# An antibody Fv against D-alanyl carrier protein

A conserved serine, which bears the phosphopantetheine arm of D-alanyl carrier protein, lies in the site this antibody Fv faces. Beside it runs a helix that mixes leucine and isoleucine side chains with glutamates.

Target: MKEKVLEIFIEVTGNDEISEDLDLNLFDAGLLDSLAIIEVLLQLEEKLGIKLQPTDLEREDMSTVNKLTAFLENRK

Starting design: VH: EVQLVQSGAEVKKPGSSVKVSCKASGYSFSLHLFSWVRQAPGQGLEWMGEIFQFLGFLYYAQKFQGRVTITADESTSTAYMELSSLRSEDTAVYYCARLLVVTRAADYWGQGTLVTVSS VL: NFMLTQPHSVSESPGKTVTISCTRSSGSIGSNPVQWYQQRPGSAPTTVIYRNSKRPSGVPDRFSGSIDSSSNSASLTISGLKTEDEADYYCQSYDSSVNAVVFGGGTKLTVL

A model of the two together, with the target as the first chain:
Amino acid sequence: MKEKVLEIFIEVTGNDEISEDLDLNLFDAGLLDSLAIIEVLLQLEEKLGIKLQPTDLEREDMSTVNKLTAFLENRK
Amino acid sequence: EVQLVQSGAEVKKPGSSVKVSCKASGYSFSLHLFSWVRQAPGQGLEWMGEIFQFLGFLYYAQKFQGRVTITADESTSTAYMELSSLRSEDTAVYYCARLLVVTRAADYWGQGTLVTVSS
Amino acid sequence: NFMLTQPHSVSESPGKTVTISCTRSSGSIGSNPVQWYQQRPGSAPTTVIYRNSKRPSGVPDRFSGSIDSSSNSASLTISGLKTEDEADYYCQSYDSSVNAVVFGGGTKLTVL
């Protein structure tokens, strides 16, 4: 799960250095914004089959690789 | 995989309108950004406009403002482009495309719809 | 509103390297990501480069993209040219100030 979340965040942000700190807050770093959130949700569906609407989570749930991974694993 | 299947070719008279459909496969239709691009014979790609239903974005190229109407119907997973007051120079292949929201890169293209405007 | 200008045509021999330029008329080339599309006759375009320099899965690594702030341009470079590379190539960017997709005029690549 974590590896796939990392791949999606790297793809959406265009930033390979995210792999160096899985607790980096991606909103505070300026790597995520409103449009990037939508693209992350779209890629979760297309690449992983995980179907989420924006109202299914808060920004804090997806602010880091580790937090989004935990959020997705807790929905199992 | 997203697949975009467009309606068939059309022959139209000047002054009439044409409405091209683009049916999308896949989940979460409203999270897809759809763009319309045309290509006249022997010419380059020309952006016409885009719709992103989820955030309510609807933008048209300045050249087509007032003649083009882009809509989407989530219940049928279909985007539409209507071009009115047709002229012979509107003869072209019309493409729909799914664009990535962050980059506006087109990652899926429809097969194209030939619209021929002749008297 | 900015424009993207490409040469009308380029040609080169098989095995050689060609570079297709895409010059942005106003504002910085680095302000918005640049994509490159290949279009063969009778077909829809396909993406060969996105986000300035990234290749989609299945695109050979002999295709590369870059941007250059000093000339305010993007470049598509194709090394080891093959006859199958003969096609029209379009650069594309996005003008977020007016919410418009911008295509370059296209470049016909001939492989002789």

Every structure and outcome here comes from computer prediction, and none from experiment. Binder residues are marked VH or VL, and unmarked residues belong to the target. Numbering is sequential along each chain. Each round makes one replacement in the baseline, the best design so far.

Round 1. What does VL R51T do in CDR-L2? Result: The modelled interface deteriorates. VL R51 hydrogen-bonds to the backbone of E11 and V12 and rests against G14. Threonine is probably too short to do the same, though the variant cannot be placed reliably on the target.

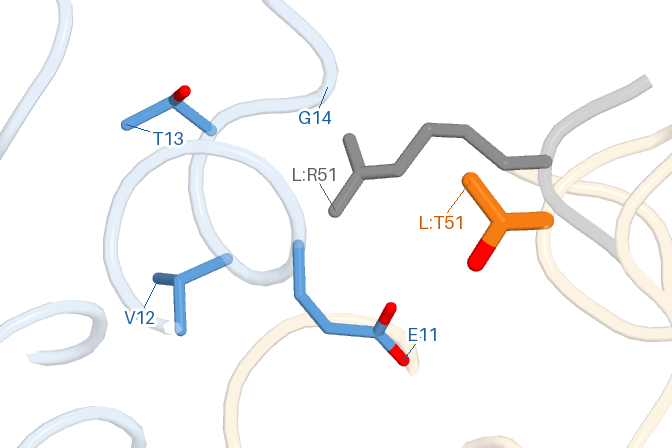
VL R51T beside E11, V12, T13 and G14, with the old side chain gray, the new one orange and target residues blue. These views use one predicted model apiece and draw its polar contacts as dashes; the text counts only contacts that most of the models share.

Round 2. How does VH F54Y fare in CDR-H2? Result: The prediction is about level, so the baseline stands. Either ring lies against target I38 and P54, suggesting that the added hydroxyl neither contributes nor interferes.

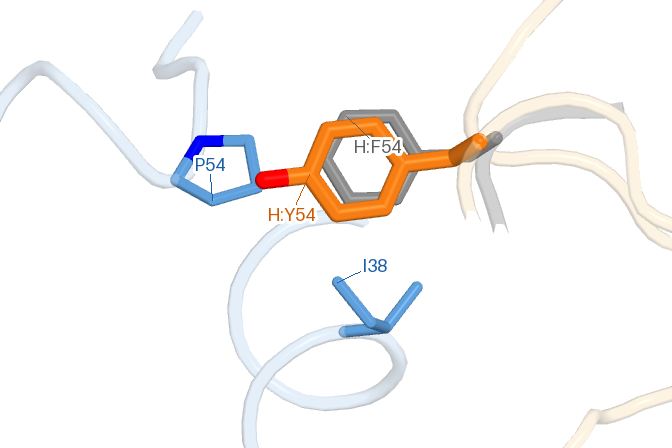
VH F54Y with target I38 and P54.

Round 3. What follows from VH H32Q in CDR-H1? Result: The modelled interface improves greatly, and the replacement joins the baseline. Histidine only grazes L42 and E46, whereas glutamine settles against L42. A flexible, neutral side chain may fit this border between nonpolar and acidic surface better than a rigid ring.

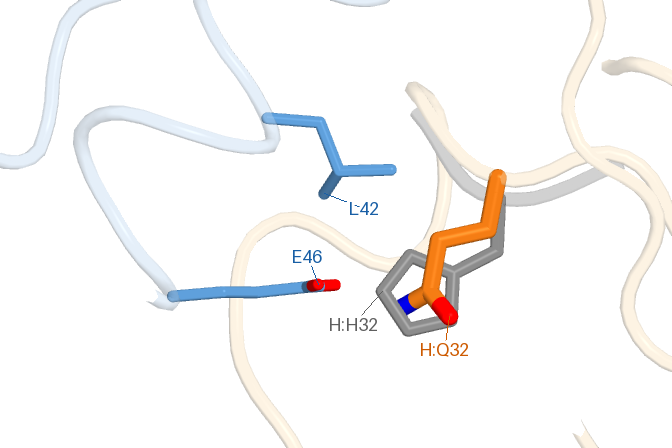
VH H32Q with target L42 and E46.

Round 4. What happens with VH V101P in CDR-H3? Result: It comes out ahead in the prediction and is kept. Valine contacts L35 and makes a backbone hydrogen bond to E39. Proline cannot donate that bond but lies against both residues, while VH F57 leaves L35. Its ring may hold the loop in a suitable shape.

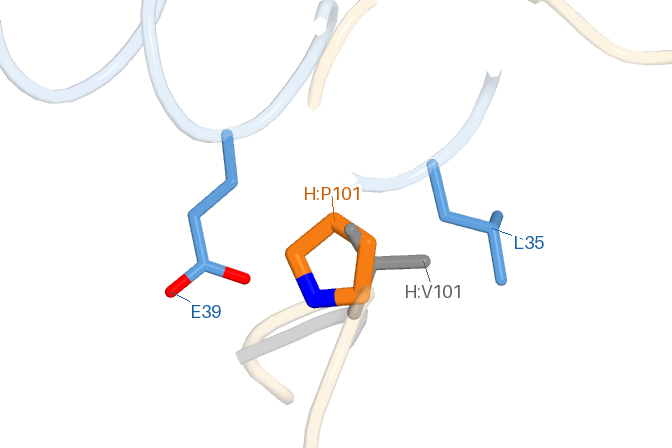
VH V101P with target L35 and E39.

Round 5. How does the charge reversal VH R98D affect CDR-H3? Result: The modelled interaction gets much weaker. Arginine forms a salt bridge with E46, while aspartate, which that glutamate would likely repel, finds no stable partner. VH Y27 also loses E46 and VH Q32 loses L42. New contacts, including a hydrogen bond from VH Y108 to E46, do not compensate.

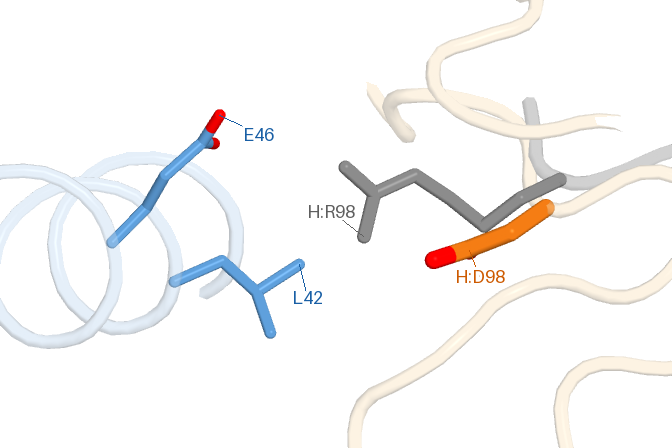
VH R98D with target L42 and E46.

Round 6. What does VH S30Y bring to CDR-H1? Result: The modelled interface is essentially unchanged, and serine stays. Serine brushes Q53, and tyrosine only skims Q53 and P54, so this position appears peripheral.

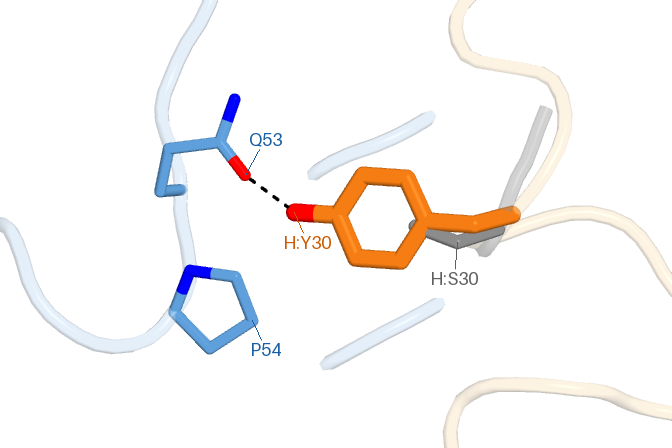
VH S30Y with target Q53 and P54.

Round 7. How does VH P101F compare in CDR-H3? Result: It falls far behind in the prediction. Phenylalanine keeps L35, reaches I38 and restores the backbone hydrogen bond to E39. However, VH L31 and VH F54 lose I38, and VH V102 loses L35, as though the large ring crowds out its neighbours.

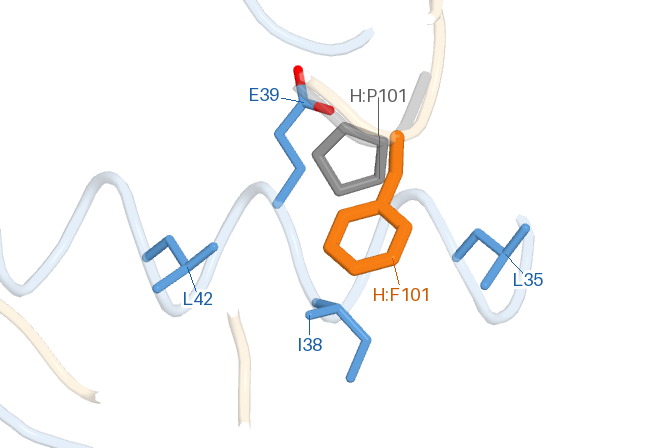
VH P101F with target L35, I38, E39 and L42.

Round 8. What is the effect of VH Y27V in CDR-H1? Result: The prediction hardly moves, and tyrosine stays. Valine lies against E45 and E46 as tyrosine does, so the ring seems dispensable. VH Q32 loses L42 at no evident cost, which suggests that this contact alone does not explain round 3.

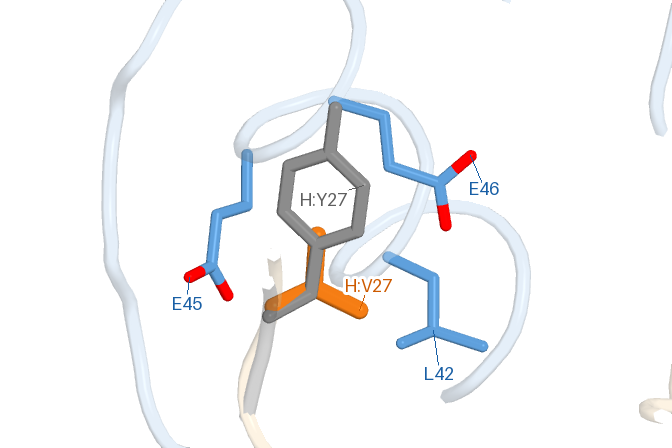
VH Y27V with target L42, E45 and E46.

Round 9. What about VH R98K in CDR-H3? Result: The modelled interface deteriorates sharply. Lysine keeps the positive charge but holds neither the E46 salt bridge nor any other lasting target contact. VH Y108 bonds to E46 instead, and VH Q32 loses L42. Arginine's reach and broad guanidinium group probably matter beyond charge alone.

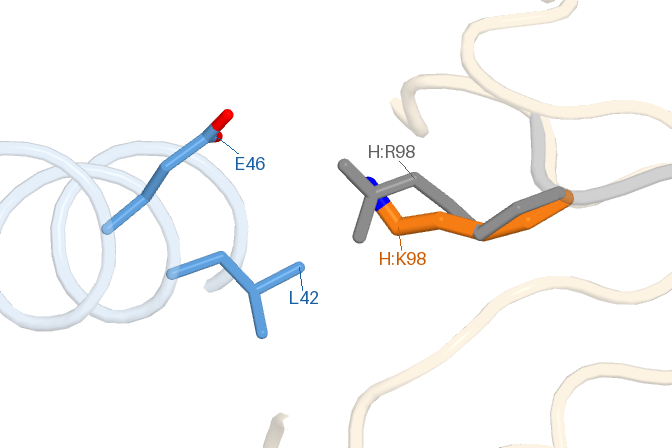
VH R98K with target L42 and E46.

Round 10. Where does VH S28D, in CDR-H1, leave the design? Result: The variant comes out far behind in the prediction. Serine hydrogen-bonds to E45 through both backbone and side chain. Aspartate gives up those bonds for one to Q53, plausibly because E45 repels it. Meanwhile, L42 loses contact with VH Q32 and gains it with VH P101.

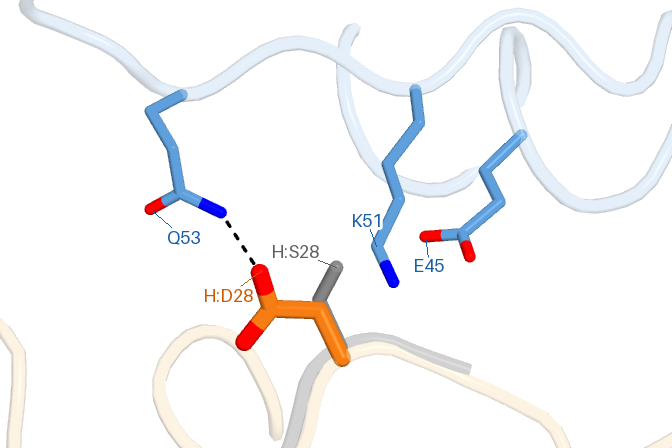
VH S28D with target E45, K51 and Q53.

Round 11. What does VH V102I do in CDR-H3? Result: The modelled interaction gets much weaker. Isoleucine retains valine's contacts with L35, A36 and E39, including the backbone hydrogen bond to E39, and adds V12. The contacts do not explain the loss.

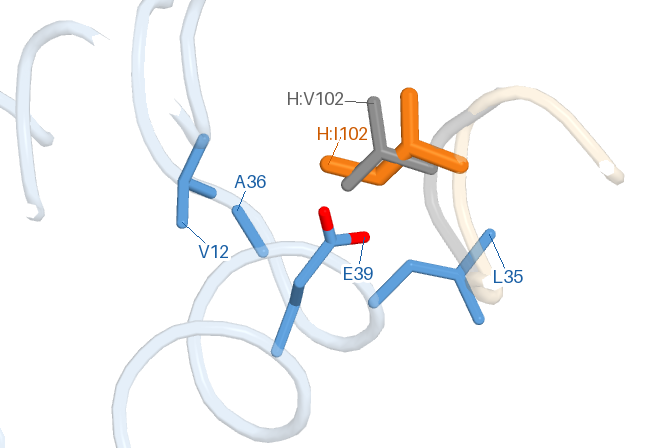
VH V102I with target V12, L35, A36 and E39.

Round 12. How does VH R104S fare in CDR-H3? Result: In the prediction it drops far behind. Arginine makes only glancing contact with L35, and the serine variant has no dependable placement. So slight a contact does not account for the drop, although arginine might support the loop or complement the target's negative charge.

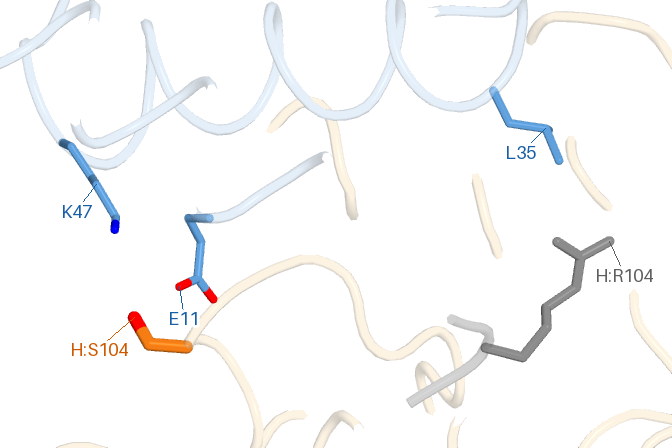
VH R104S, with the variant overlaid on the baseline's pose, near target E11, L35 and K47.

Round 13. What follows from VH F52L in CDR-H2? Result: The modelled interaction gets stronger, and the replacement enters the baseline. Phenylalanine presses on L35 and I38, which leucine scarcely reaches. Yet VH L55 now meets I38 and VH F57 returns to L35, so the smaller side chain may let the rest of the loop settle against the helix.

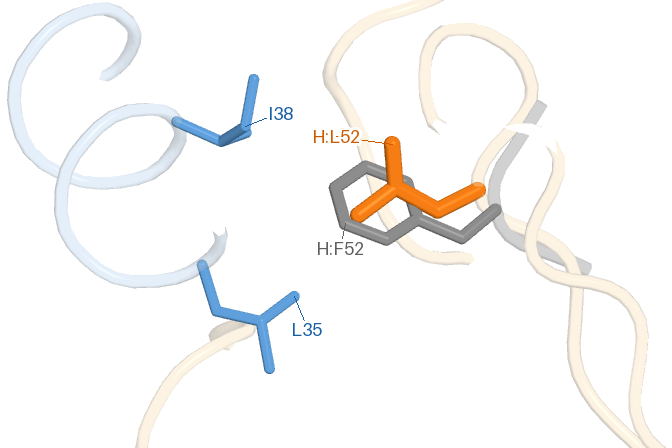
VH F52L with target L35 and I38.

Round 14. What happens with VH F54P in CDR-H2? Result: The modelled interface deteriorates greatly. Phenylalanine in this baseline contacts target P54, and proline adds I38. Other contacts appear too, but VH S28 loses a hydrogen bond to E45, VH F57 leaves L35, and VH D107 approaches the like-charged E46. Proline's constrained backbone may shift the fit across the site.

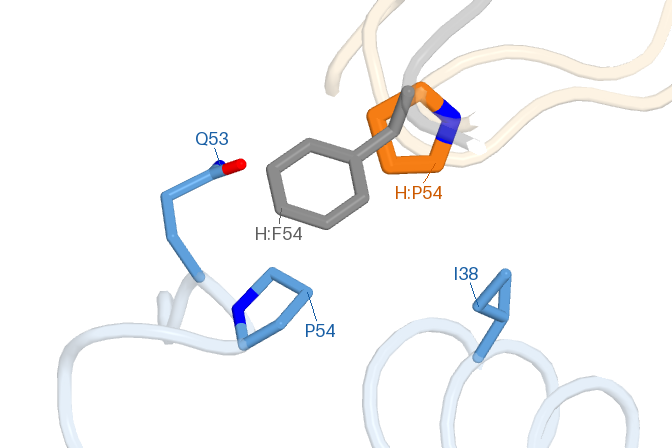
VH F54P with target I38, Q53 and P54.

Round 15. How does VH R98Y compare in CDR-H3? Result: It comes out far behind in the prediction. Tyrosine rests against L42, but the salt bridge to E46 is gone. Nonpolar contact seems a poor substitute for that charge pair.

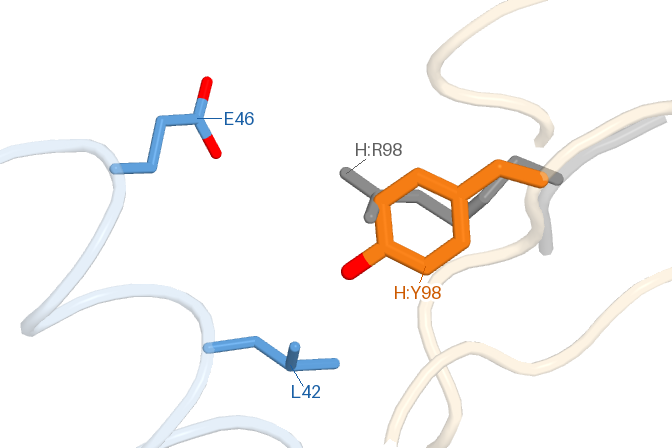
VH R98Y with target L42 and E46.

Round 16. What is the effect of VH S28R in CDR-H1? Result: The modelled interaction becomes far weaker. Arginine forms a salt bridge with E45 and hydrogen-bonds to the backbone of L41 and L52, but serine's bonds to E45 disappear. Since aspartate also loses them, the close fit of a small polar residue probably matters more than charge.

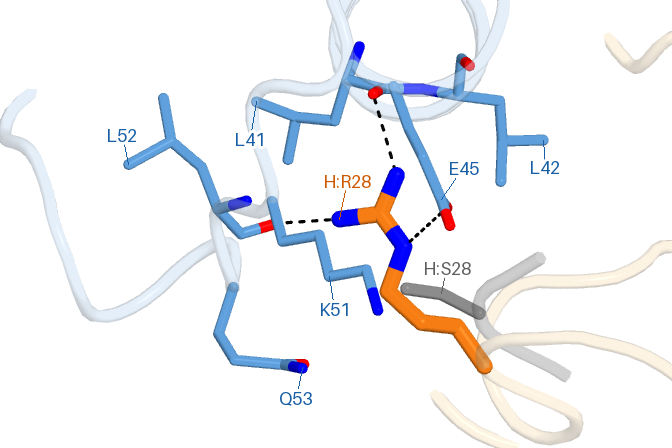
VH S28R with target L41, L42, E45, K51, L52 and Q53.

The best design overall carries VH H32Q, VH V101P and VH F52L. It comes out far ahead of the start in the prediction, with a confidently modelled interface.

Final design: VH: EVQLVQSGAEVKKPGSSVKVSCKASGYSFSLQLFSWVRQAPGQGLEWMGEILQFLGFLYYAQKFQGRVTITADESTSTAYMELSSLRSEDTAVYYCARLLPVTRAADYWGQGTLVTVSS VL: NFMLTQPHSVSESPGKTVTISCTRSSGSIGSNPVQWYQQRPGSAPTTVIYRNSKRPSGVPDRFSGSIDSSSNSASLTISGLKTEDEADYYCQSYDSSVNAVVFGGGTKLTVL

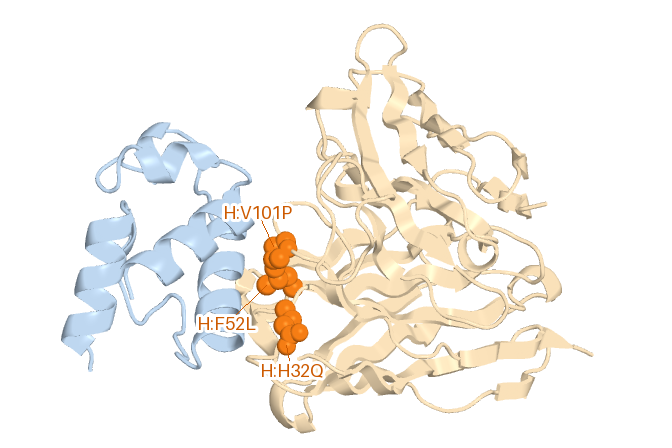
The final complex, with the target pale blue, the binder pale orange and side chains that differ from the start as orange spheres.

What does this target want from a binder? The predictions favor closely matched polar partners for its glutamates: arginine at VH 98 for E46, and serine at VH 28 for E45. They also prefer arginine at VL 51, against the backbone of E11 and V12, and at VH 104, for less clear reasons.

Along L35, I38, E39 and L42, they favor side chains of modest size: glutamine at VH 32, leucine at VH 52, proline at VH 101 and valine at VH 102. VH 54 accepts phenylalanine or tyrosine, while VH 27 and VH 30 tolerate the size changes tried. The predictions argue against acidic residues facing E45 or E46, extra bulk at VH 101 or VH 102, and proline at VH 54. Positive charge alone is not enough either, as VH R98K and VH S28R both fall far behind.